The starting design is an antibody Fv that sits across two neighbouring patches of a pullulanase from Paenibacillaceae, or possibly one domain of that enzyme. All structures and binding effects here come from computation, not measurement, and may be mistaken.

Target: MFTITEFEVNKIKDPFGIVIGDRYEFRLDLDIEEDDELYTESGVYVRVIFRVDGEESSVVKYELHERGSGNYLDFDLEEEEEQFIESFCKENFSKWNQ

Starting design: VH: EVQLVESGGGLIQPGGSLRLSCVVSGFPVGATSMSWIRQAPGKGLEWVSVIITDSNILYADSVKGRFTISRDSSQNTLYLQMNSLRAEDTAVYYCARGYASLYAWGQGTLVTVSS VL: DIQMTQSPSPLSASVGDRVTITCQASQDVKLRLNWYQQKPGKAPKLLIHDASYLKAGVPSRFSGSGSGTDFTFTISSLQPEDIATYYCQQGRKSPITFGGGTKVEIK

The two are predicted to dock like this:
């Protein structure tokens, strides 16, 4: 299981009101062990789209990217890893609003 | 536009305390990692502390136990409480956005610790 | 902690010269190496992140290369406004650490 070493969160603008609720874009920089299948020499970050509608919240999608280049990595997180990401987003999305 | 403005530096005797402030504009102070970096006169850069999340805070060994990093979302301000100051803490103190990469820096505030 | 060693320091060159600064890490930092410019009396400014990627708005005469323990920063054609001290910094392992700096002067 990886850890999150840095993050950034931004609220996604919806000037036309098309989307129900609020959406946040997270960048989560990961610390991954060299023997993990996710490991790359450049490092990995996860881009997460996180939705909040009242008390309901969830991950809409996530993408793995290589640090530096920004290249998309065609790789899926395990269920435990997805839950870890979702919990982090739930704890931190309101930092944009403070 | 992103701006970081430090204040609170000054002249203080060894053993004294100072609180540095960094007023942030252009982004919420809690939406990213925030660091303090210092530079002694005529010397290089030294990382001091980072607040990554409210529960993930790191300090350089040279300041651990004496300095405390914190932030106040309502004032959009990062703080560095410096206690038990020593002559070797004399430096310009910068606040910066980030940690592993320091994307934006303030202009710094000078702390002089001298008898 | 990972020690970062820069050379040369100082460095004098003429306008239009190619300037090369090296940075050595005491341990493998992979590609997690940044370069900063600090002009006299000013705060440092990030130029290059992750060894070779220019921050937006940085002139293309600046470049970086290397991996592991050996890194190079290059100014392809030195301009008068490039008078500054340049620092490398590793972001691979806590605590992050900086090189000692290279002061670049026009002769």
């Amino acid at each position: 299981m990886f850890t999150i070493t840095e993050f950034e969160v931004n609220k996604i603008k919806d000037p036309f009101g098309i989307v129900i609720g609020d959406r946040y874009e997270f960048r989560l920089d990961l610390d991954i062990e060299e023997d993990d299948e996710l490991y790359t020499e450049s490092g990995v970050y996860v881009r997460v789209i996180f939705r909040v509608d009242g008390e309901e919240s969830s991950v809409v999608k996530y993408e793995l990217h290589e640090r530096g280049s920004g290249n998309y990595l065609d790789f899926d997180l395990e269920e435990e890893e997805e839950q870890f990401i979702e919990s982090f987003c739930k704890e931190n999305f309101s930092k944009w609003n403070q | 536009e992103v701006q970081l403005v430090e204040s609170g530096g000054g002249l203080i005797q060894p053993g004294g305390s100072l609180r540095l402030s960094c007023v942030v504009s252009g982004f919420p102070v809690g939406a990213t990692s925030m660091s303090w970096i210092r530079q002694a006169p005529g010397k290089g850069l030294e990382w001091v502390s980072v607040i990554i999340t409210d529960s993930n805070i790191l300090y350089a060994d040279s300041v651990k136990g004496r300095f405390t990093i914190s932030r106040d979302s309502s004032q959009n301000t990062l703080y560095l409480q410096m206690n038990s100051l020593r002559a070797e803490d004399t430096a310009v103190y910068y606040c910066a956005r980030g940690y592993a990469s320091l994307y934006a820096w303030g202009q710094g505030t000078l702390v002089t610790v001298s008898s | 902690d990972i020690q970062m060693t820069q050379s040369p320091s100082p460095l004098s060159a003429s306008v239009g010269d190619r300037v090369t600064i090296t940075c050595q890490a005491s341990q493998d930092v992979k590609l997690r190496l940044n370069w900063y410019q600090q002009k006299p009396g000013k705060a440092p400014k990030l130029l290059i992140h992750d060894a070779s990627y220019l921050k937006a708005g940085v002139p293309s005469r600046f470049s970086g290369s290397g991996s592991g323990t050996d890194f190079t920063f290059t100014i392809s054609s030195l301009q008068p406004e490039d008078i500054a001290t340049y620092y490398c910094q590793q972001g691979r392992k806590s605590p992050i650490t900086f090189g000692g700096g290279t002061k670049v002067e026009i002769k």

Residues are numbered sequentially along each chain, not by an antibody scheme. The heavy chain lies along the target strand that includes T5 to V9 and reaches the helical residues F88, K95 and W96. The light chain covers target loops carrying E34, E41, S42 and R67 to S69.

The first trial combines heavy-chain G30Q with light-chain K30R. The glycine grazes target F7 and K95, while the lysine forms a salt bridge with target E34 and rests against E41. In silico, affinity falls far below that of the starting design. The variant cannot be placed reliably, so the cause is unclear, and both edits are dropped.

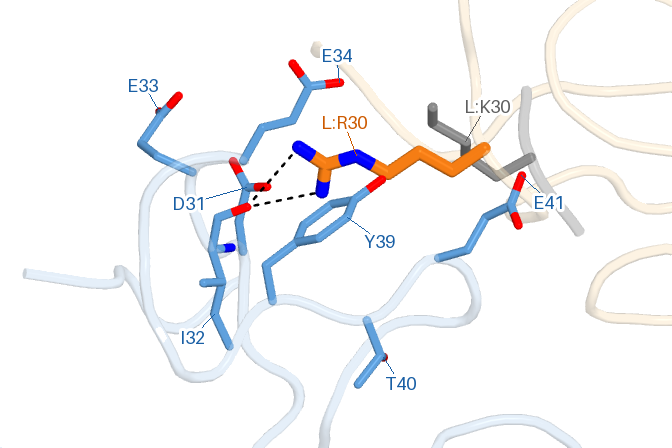
Light-chain K30R near target E34 and E41, with the old side chain gray, the new one orange and target residues blue. Throughout, dashed lines are the polar contacts of just the one model drawn; only those that persist from model to model count as bonds in the text.

Light-chain Y53R replaces a CDR-L2 tyrosine lying against target G68 and S69. The predicted hold on the target is looser. Arginine keeps only the G68 contact, suggesting that a flat ring covers these small loop residues better than a flexible, charged chain.

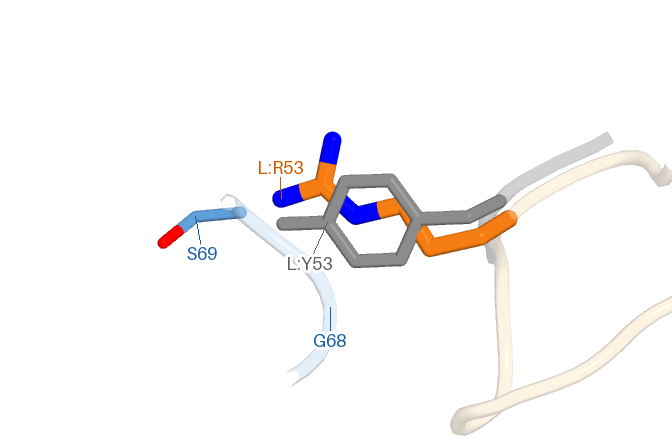
Light-chain Y53R beside target G68 and S69.

Next come heavy-chain P28W and A31Y with light-chain L31N and R32E. The proline touches target W96, and the alanine makes a backbone hydrogen bond with target V9. The leucine meets target S42, and the arginine sits against the like-charged target R67. The set renders the binder less potent in the model. Removing a charge repulsion sounds helpful, but with four edits and no dependable pose, its own effect is unknown.

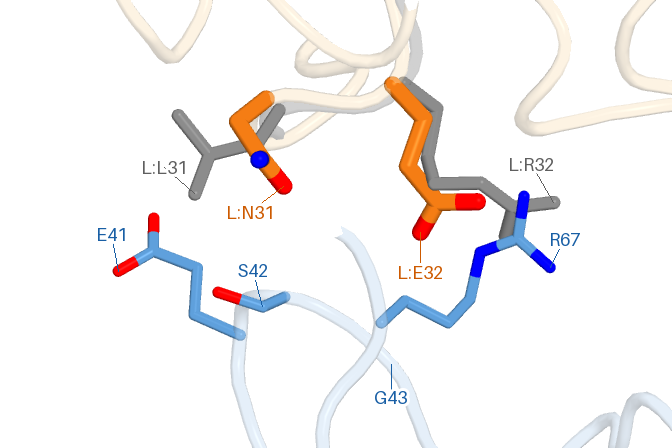
Light-chain R32E and L31N, overlaid on the earlier design's pose, near target E41, S42 and R67.

Heavy-chain D54E lengthens a CDR-H2 acid that forms a salt bridge with target K95. Here the edit raises predicted binding by a wide margin and is carried forward. The bridge remains and heavy-chain S33 gains a hydrogen bond to target E6, although heavy-chain R71 now lies near the like-charged K95. The extra methylene may let the bridge form while the neighbouring loop settles against the strand.

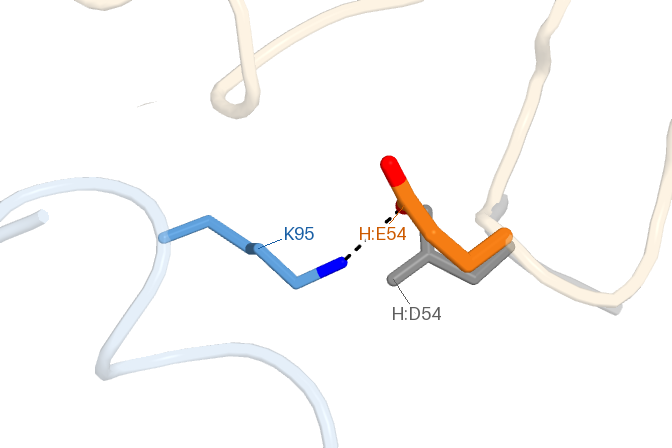
Heavy-chain D54E beside target K95.

The next trial makes heavy-chain G98S and S101G with light-chain L31D and D50Y. The heavy-chain residues brush target E6 and R67, respectively. The leucine touches target E41 and S42, and the aspartate pairs with target R67 and touches G68. Computed affinity declines steeply relative to the best design so far. No trustworthy pose emerges, but losing the R67 salt bridge and placing an acid near E41 are both plausible costs.

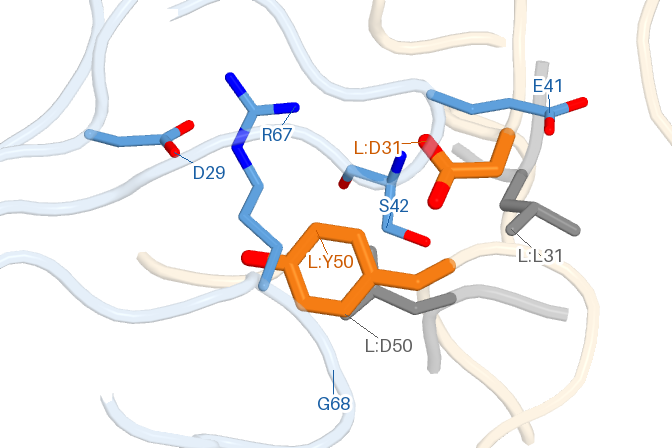
Light-chain D50Y and L31D near target E41, S42, R67 and G68.

Heavy-chain S33T adds a methyl group to the CDR-H1 serine that hydrogen-bonds to target E6. The modelled hold is neither firmer nor looser, so serine stays. Threonine rests against E6 and hydrogen-bonds to the backbone of target F7, apparently trading one set of interactions for another of similar worth.

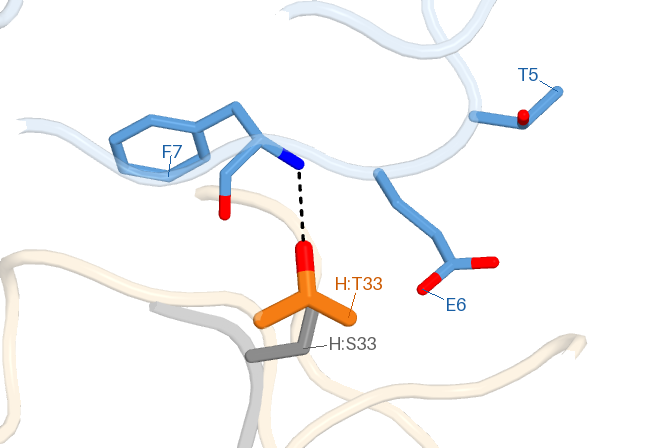
Heavy-chain S33T beside target T5, E6 and F7.

Heavy-chain A31G and E54P alter the alanine bonded to the backbone of target V9 and the glutamate paired with target K95. The pair renders the binder far less potent in the prediction. Glycine keeps the backbone bond, but proline merely leans on K95. The lost salt bridge probably matters, and both edits could also disturb their loops.

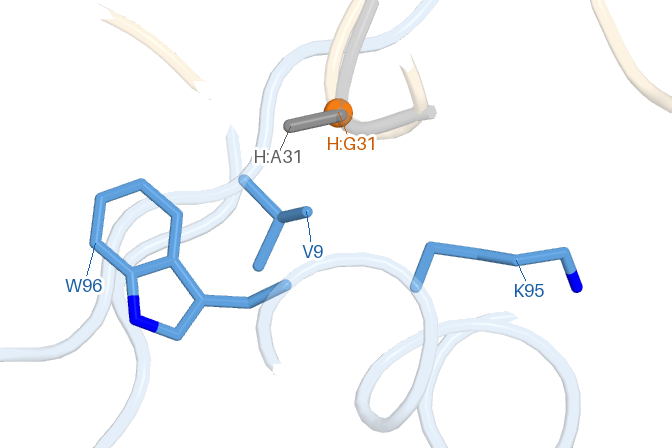
Heavy-chain A31G near target V9, K95 and W96.

Heavy-chain R97Y replaces the CDR-H3 arginine that forms a salt bridge with target E8. This edit sharply lowers predicted binding. The variant's placement is uncertain, but tyrosine cannot supply a positive charge, so that pairing is likely an important anchor.

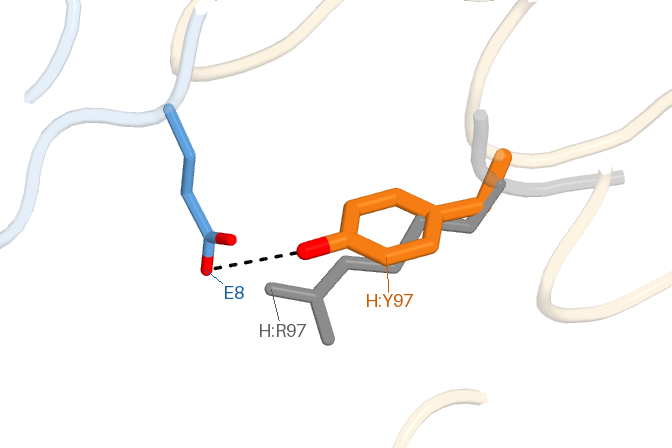
Heavy-chain R97Y beside target E8.

Heavy-chain S33T returns alongside Y99N. The serine hydrogen-bonds to target E6, as does the tyrosine's backbone. In silico, affinity improves over the best design so far, and both edits are kept. Threonine again engages the backbone of target F7, while asparagine retains the E6 bond and adds one to the backbone of target T5. Since S33T alone made little difference, the gain likely comes from Y99N, perhaps with threonine's help. A short amide is well suited to the exposed backbone of a strand.

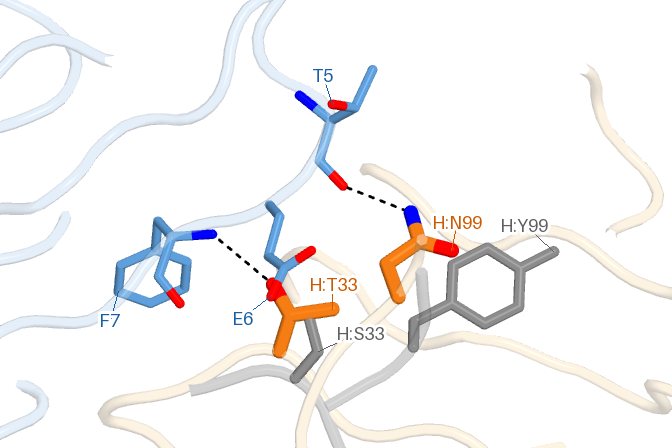
Heavy-chain S33T and Y99N along target T5, E6 and F7.

Heavy-chain Y103F removes the hydroxyl from a tyrosine that hydrogen-bonds to target E8. Judged against the best design so far, the predicted hold is looser. Phenylalanine loses that bond and only skims target E6, which suggests that this acidic patch prefers a polar partner.

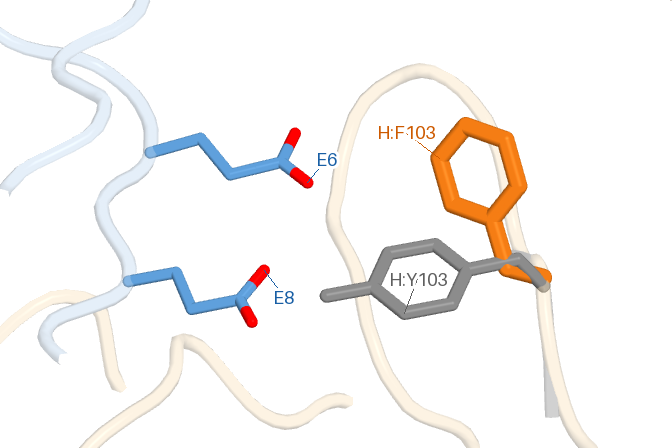
Heavy-chain Y103F near target E6 and E8.

Heavy-chain A31Y and A100K enlarge two alanines. The first bonds to the backbone of target V9 and nestles against W96, and the second lightly contacts target E6 and R67. The edits are predicted to leave the binder much less potent. The pose is too uncertain to interpret, though tyrosine may crowd the strand and helix, and lysine may be repelled by R67.

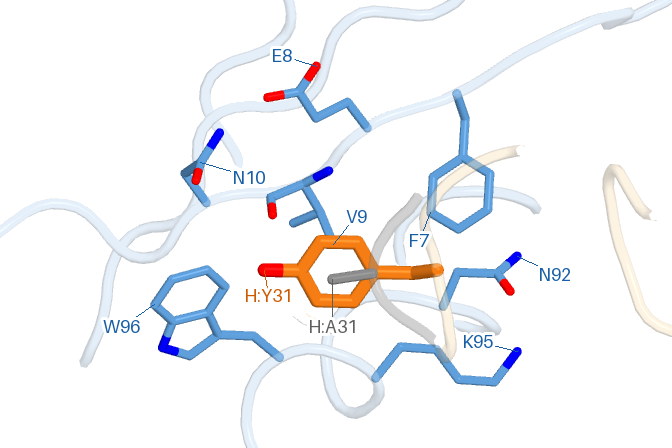
Heavy-chain A31Y, overlaid on the earlier design's pose, near target V9, K95 and W96.

Light-chain K55A trims a lysine with no lasting target contact. Here the edit keeps computed binding about steady and is not adopted. Alanine makes no regular contact either, as expected for a position outside the interface.

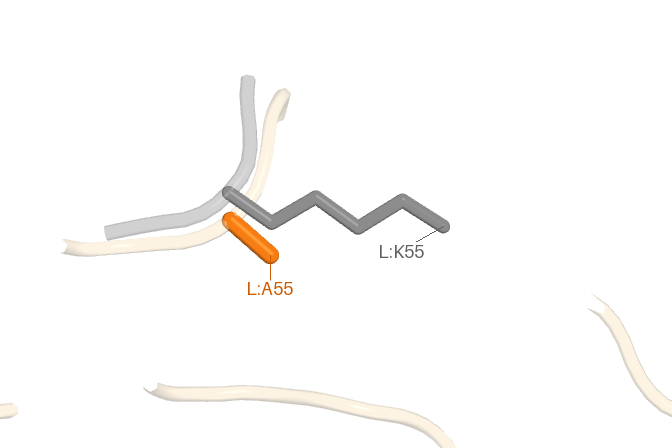
Light-chain K55A, with no target residue close enough to draw.

The next trial joins heavy-chain N99A to light-chain R32W, D50E and Y53L. The asparagine bonds to target T5 and E6, and the arginine contacts target S42 and R67. The aspartate pairs with target R67 and bonds to the backbone of G68, while the tyrosine covers target G68 and S69. Modelled affinity drops far below the best design so far. Tryptophan finds contacts from target E41 to G43, and glutamate keeps the R67 bridge. However, the T5 and G68 hydrogen bonds disappear, as do the S69 contact and the bond from heavy-chain Y103 to target E8. These losses together may outweigh the new packing.

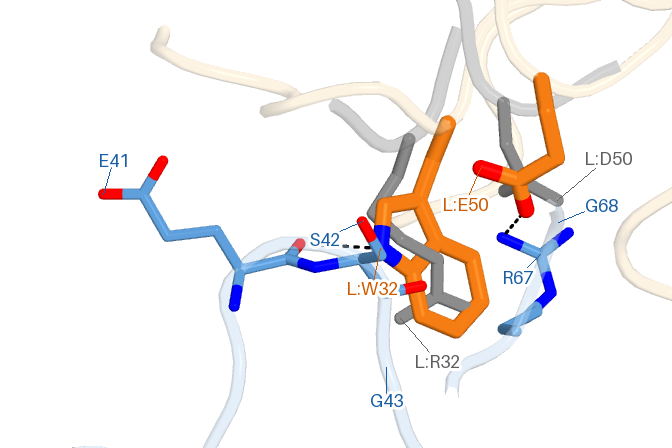
Light-chain R32W and D50E near target E41, S42, R67 and G68.

Heavy-chain A100T and Y103K come with light-chain L31K and A51V. The heavy-chain alanine grazes target E6 and R67, and the tyrosine bonds to target E8. The leucine touches target E41 and S42, while the light-chain alanine has no regular contact. The predicted hold is firmer, and all four edits are carried forward. Heavy-chain K103 forms a salt bridge with target E6, and light-chain K31 makes a backbone hydrogen bond with target E41. Threonine and valine add no clear contacts. Lysines beside acids offer a plausible explanation, but no edit is tested alone.

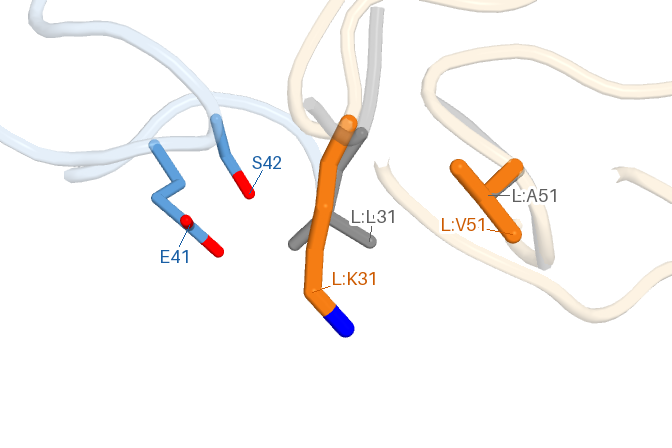
Light-chain L31K and A51V near target E41 and S42.

Heavy-chain G98H and light-chain K31S change a glycine that brushes target E6 and the lysine lying against target E41. In the model, they render the binder far less potent. Histidine hydrogen-bonds to target E8 and serine keeps the E41 backbone bond, but heavy-chain K103 loses its bridge to E6. Weaker charge matching on both chains may be responsible.

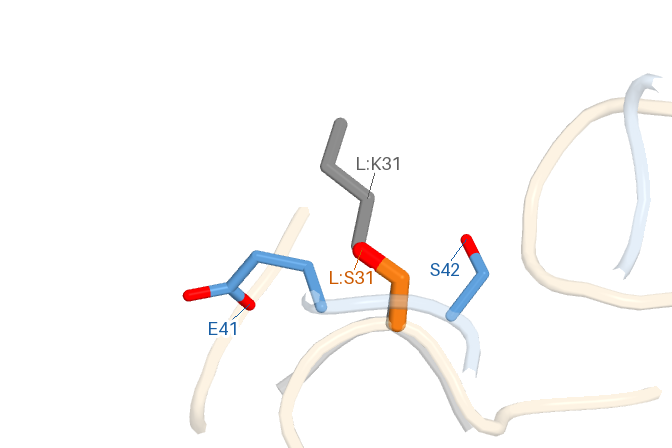
Light-chain K31S beside target E41 and S42.

Heavy-chain E54I puts a hydrophobic side chain in place of the glutamate paired with target K95. Here the edit lowers predicted binding. Isoleucine makes no lasting contact, and the bridge from heavy-chain K103 to target E6 also goes, although heavy-chain T100 gains hydrogen bonds to E6. This supports a preference for an acid opposite K95.

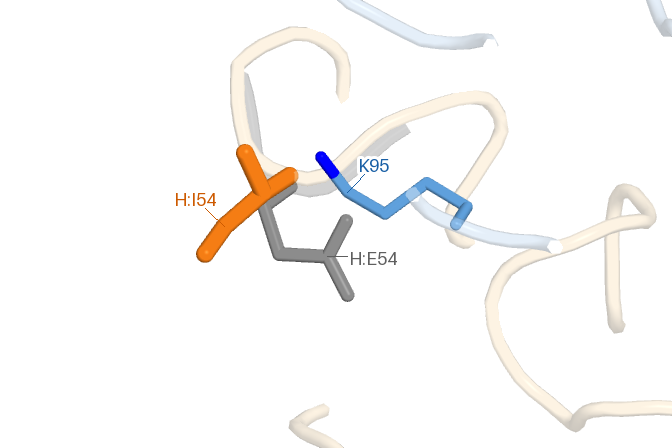
Heavy-chain E54I near target K95.

Another trial combines heavy-chain A31G, T33S and K103Y with light-chain V51A. The alanine contacts target V9 and W96, the threonine engages target E6 and F7, and the lysine pairs with E6. The valine has no regular target contact. In silico, affinity declines greatly relative to the best design so far. The bonds between backbones survive, but glycine loses W96, serine lacks threonine's side-chain bond to F7, and tyrosine cannot form the E6 bridge. The cost may be shared among them.

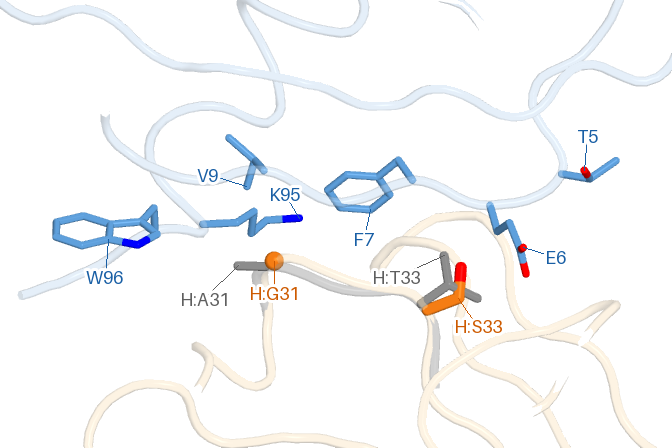
Heavy-chain A31G and T33S near target E6, F7, V9 and W96.

The best design overall carries heavy-chain S33T, D54E, Y99N, A100T and Y103K with light-chain L31K and A51V. It is predicted to bind far better than the start, with a confidently modelled interface.

Final design: VH: EVQLVESGGGLIQPGGSLRLSCVVSGFPVGATTMSWIRQAPGKGLEWVSVIITESNILYADSVKGRFTISRDSSQNTLYLQMNSLRAEDTAVYYCARGNTSLKAWGQGTLVTVSS VL: DIQMTQSPSPLSASVGDRVTITCQASQDVKKRLNWYQQKPGKAPKLLIHDVSYLKAGVPSRFSGSGSGTDFTFTISSLQPEDIATYYCQQGRKSPITFGGGTKVEIK

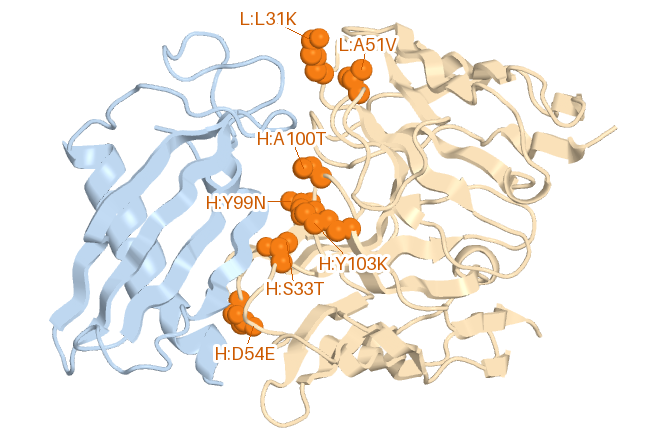
The final complex, with the target pale blue, the binder pale orange and side chains that differ from the start as orange spheres.

The predictions favor a binder that follows the target's strand and matches its charges. The clearest preferences are in the heavy chain: glutamate at 54 for target K95, arginine at 97 for target E8, and a hydrogen-bond donor at 103, where lysine reaches target E6. Heavy-chain N99 and T33 supply compact polar groups for the strand's backbone, and A31 fits beside target V9 and W96.

On the light chain, the predictions favor an aromatic ring at 53 over target G68 and S69. With evidence only from combined edits, they also support lysines at 30 and 31 near target E34 and E41, and aspartate at 50 for target R67. Avoid stripping the charge from heavy-chain 54 or 97, or leaving 103 purely hydrophobic. Be wary, too, of replacing heavy-chain A31 or G98, since every combination that did so lowered predicted binding.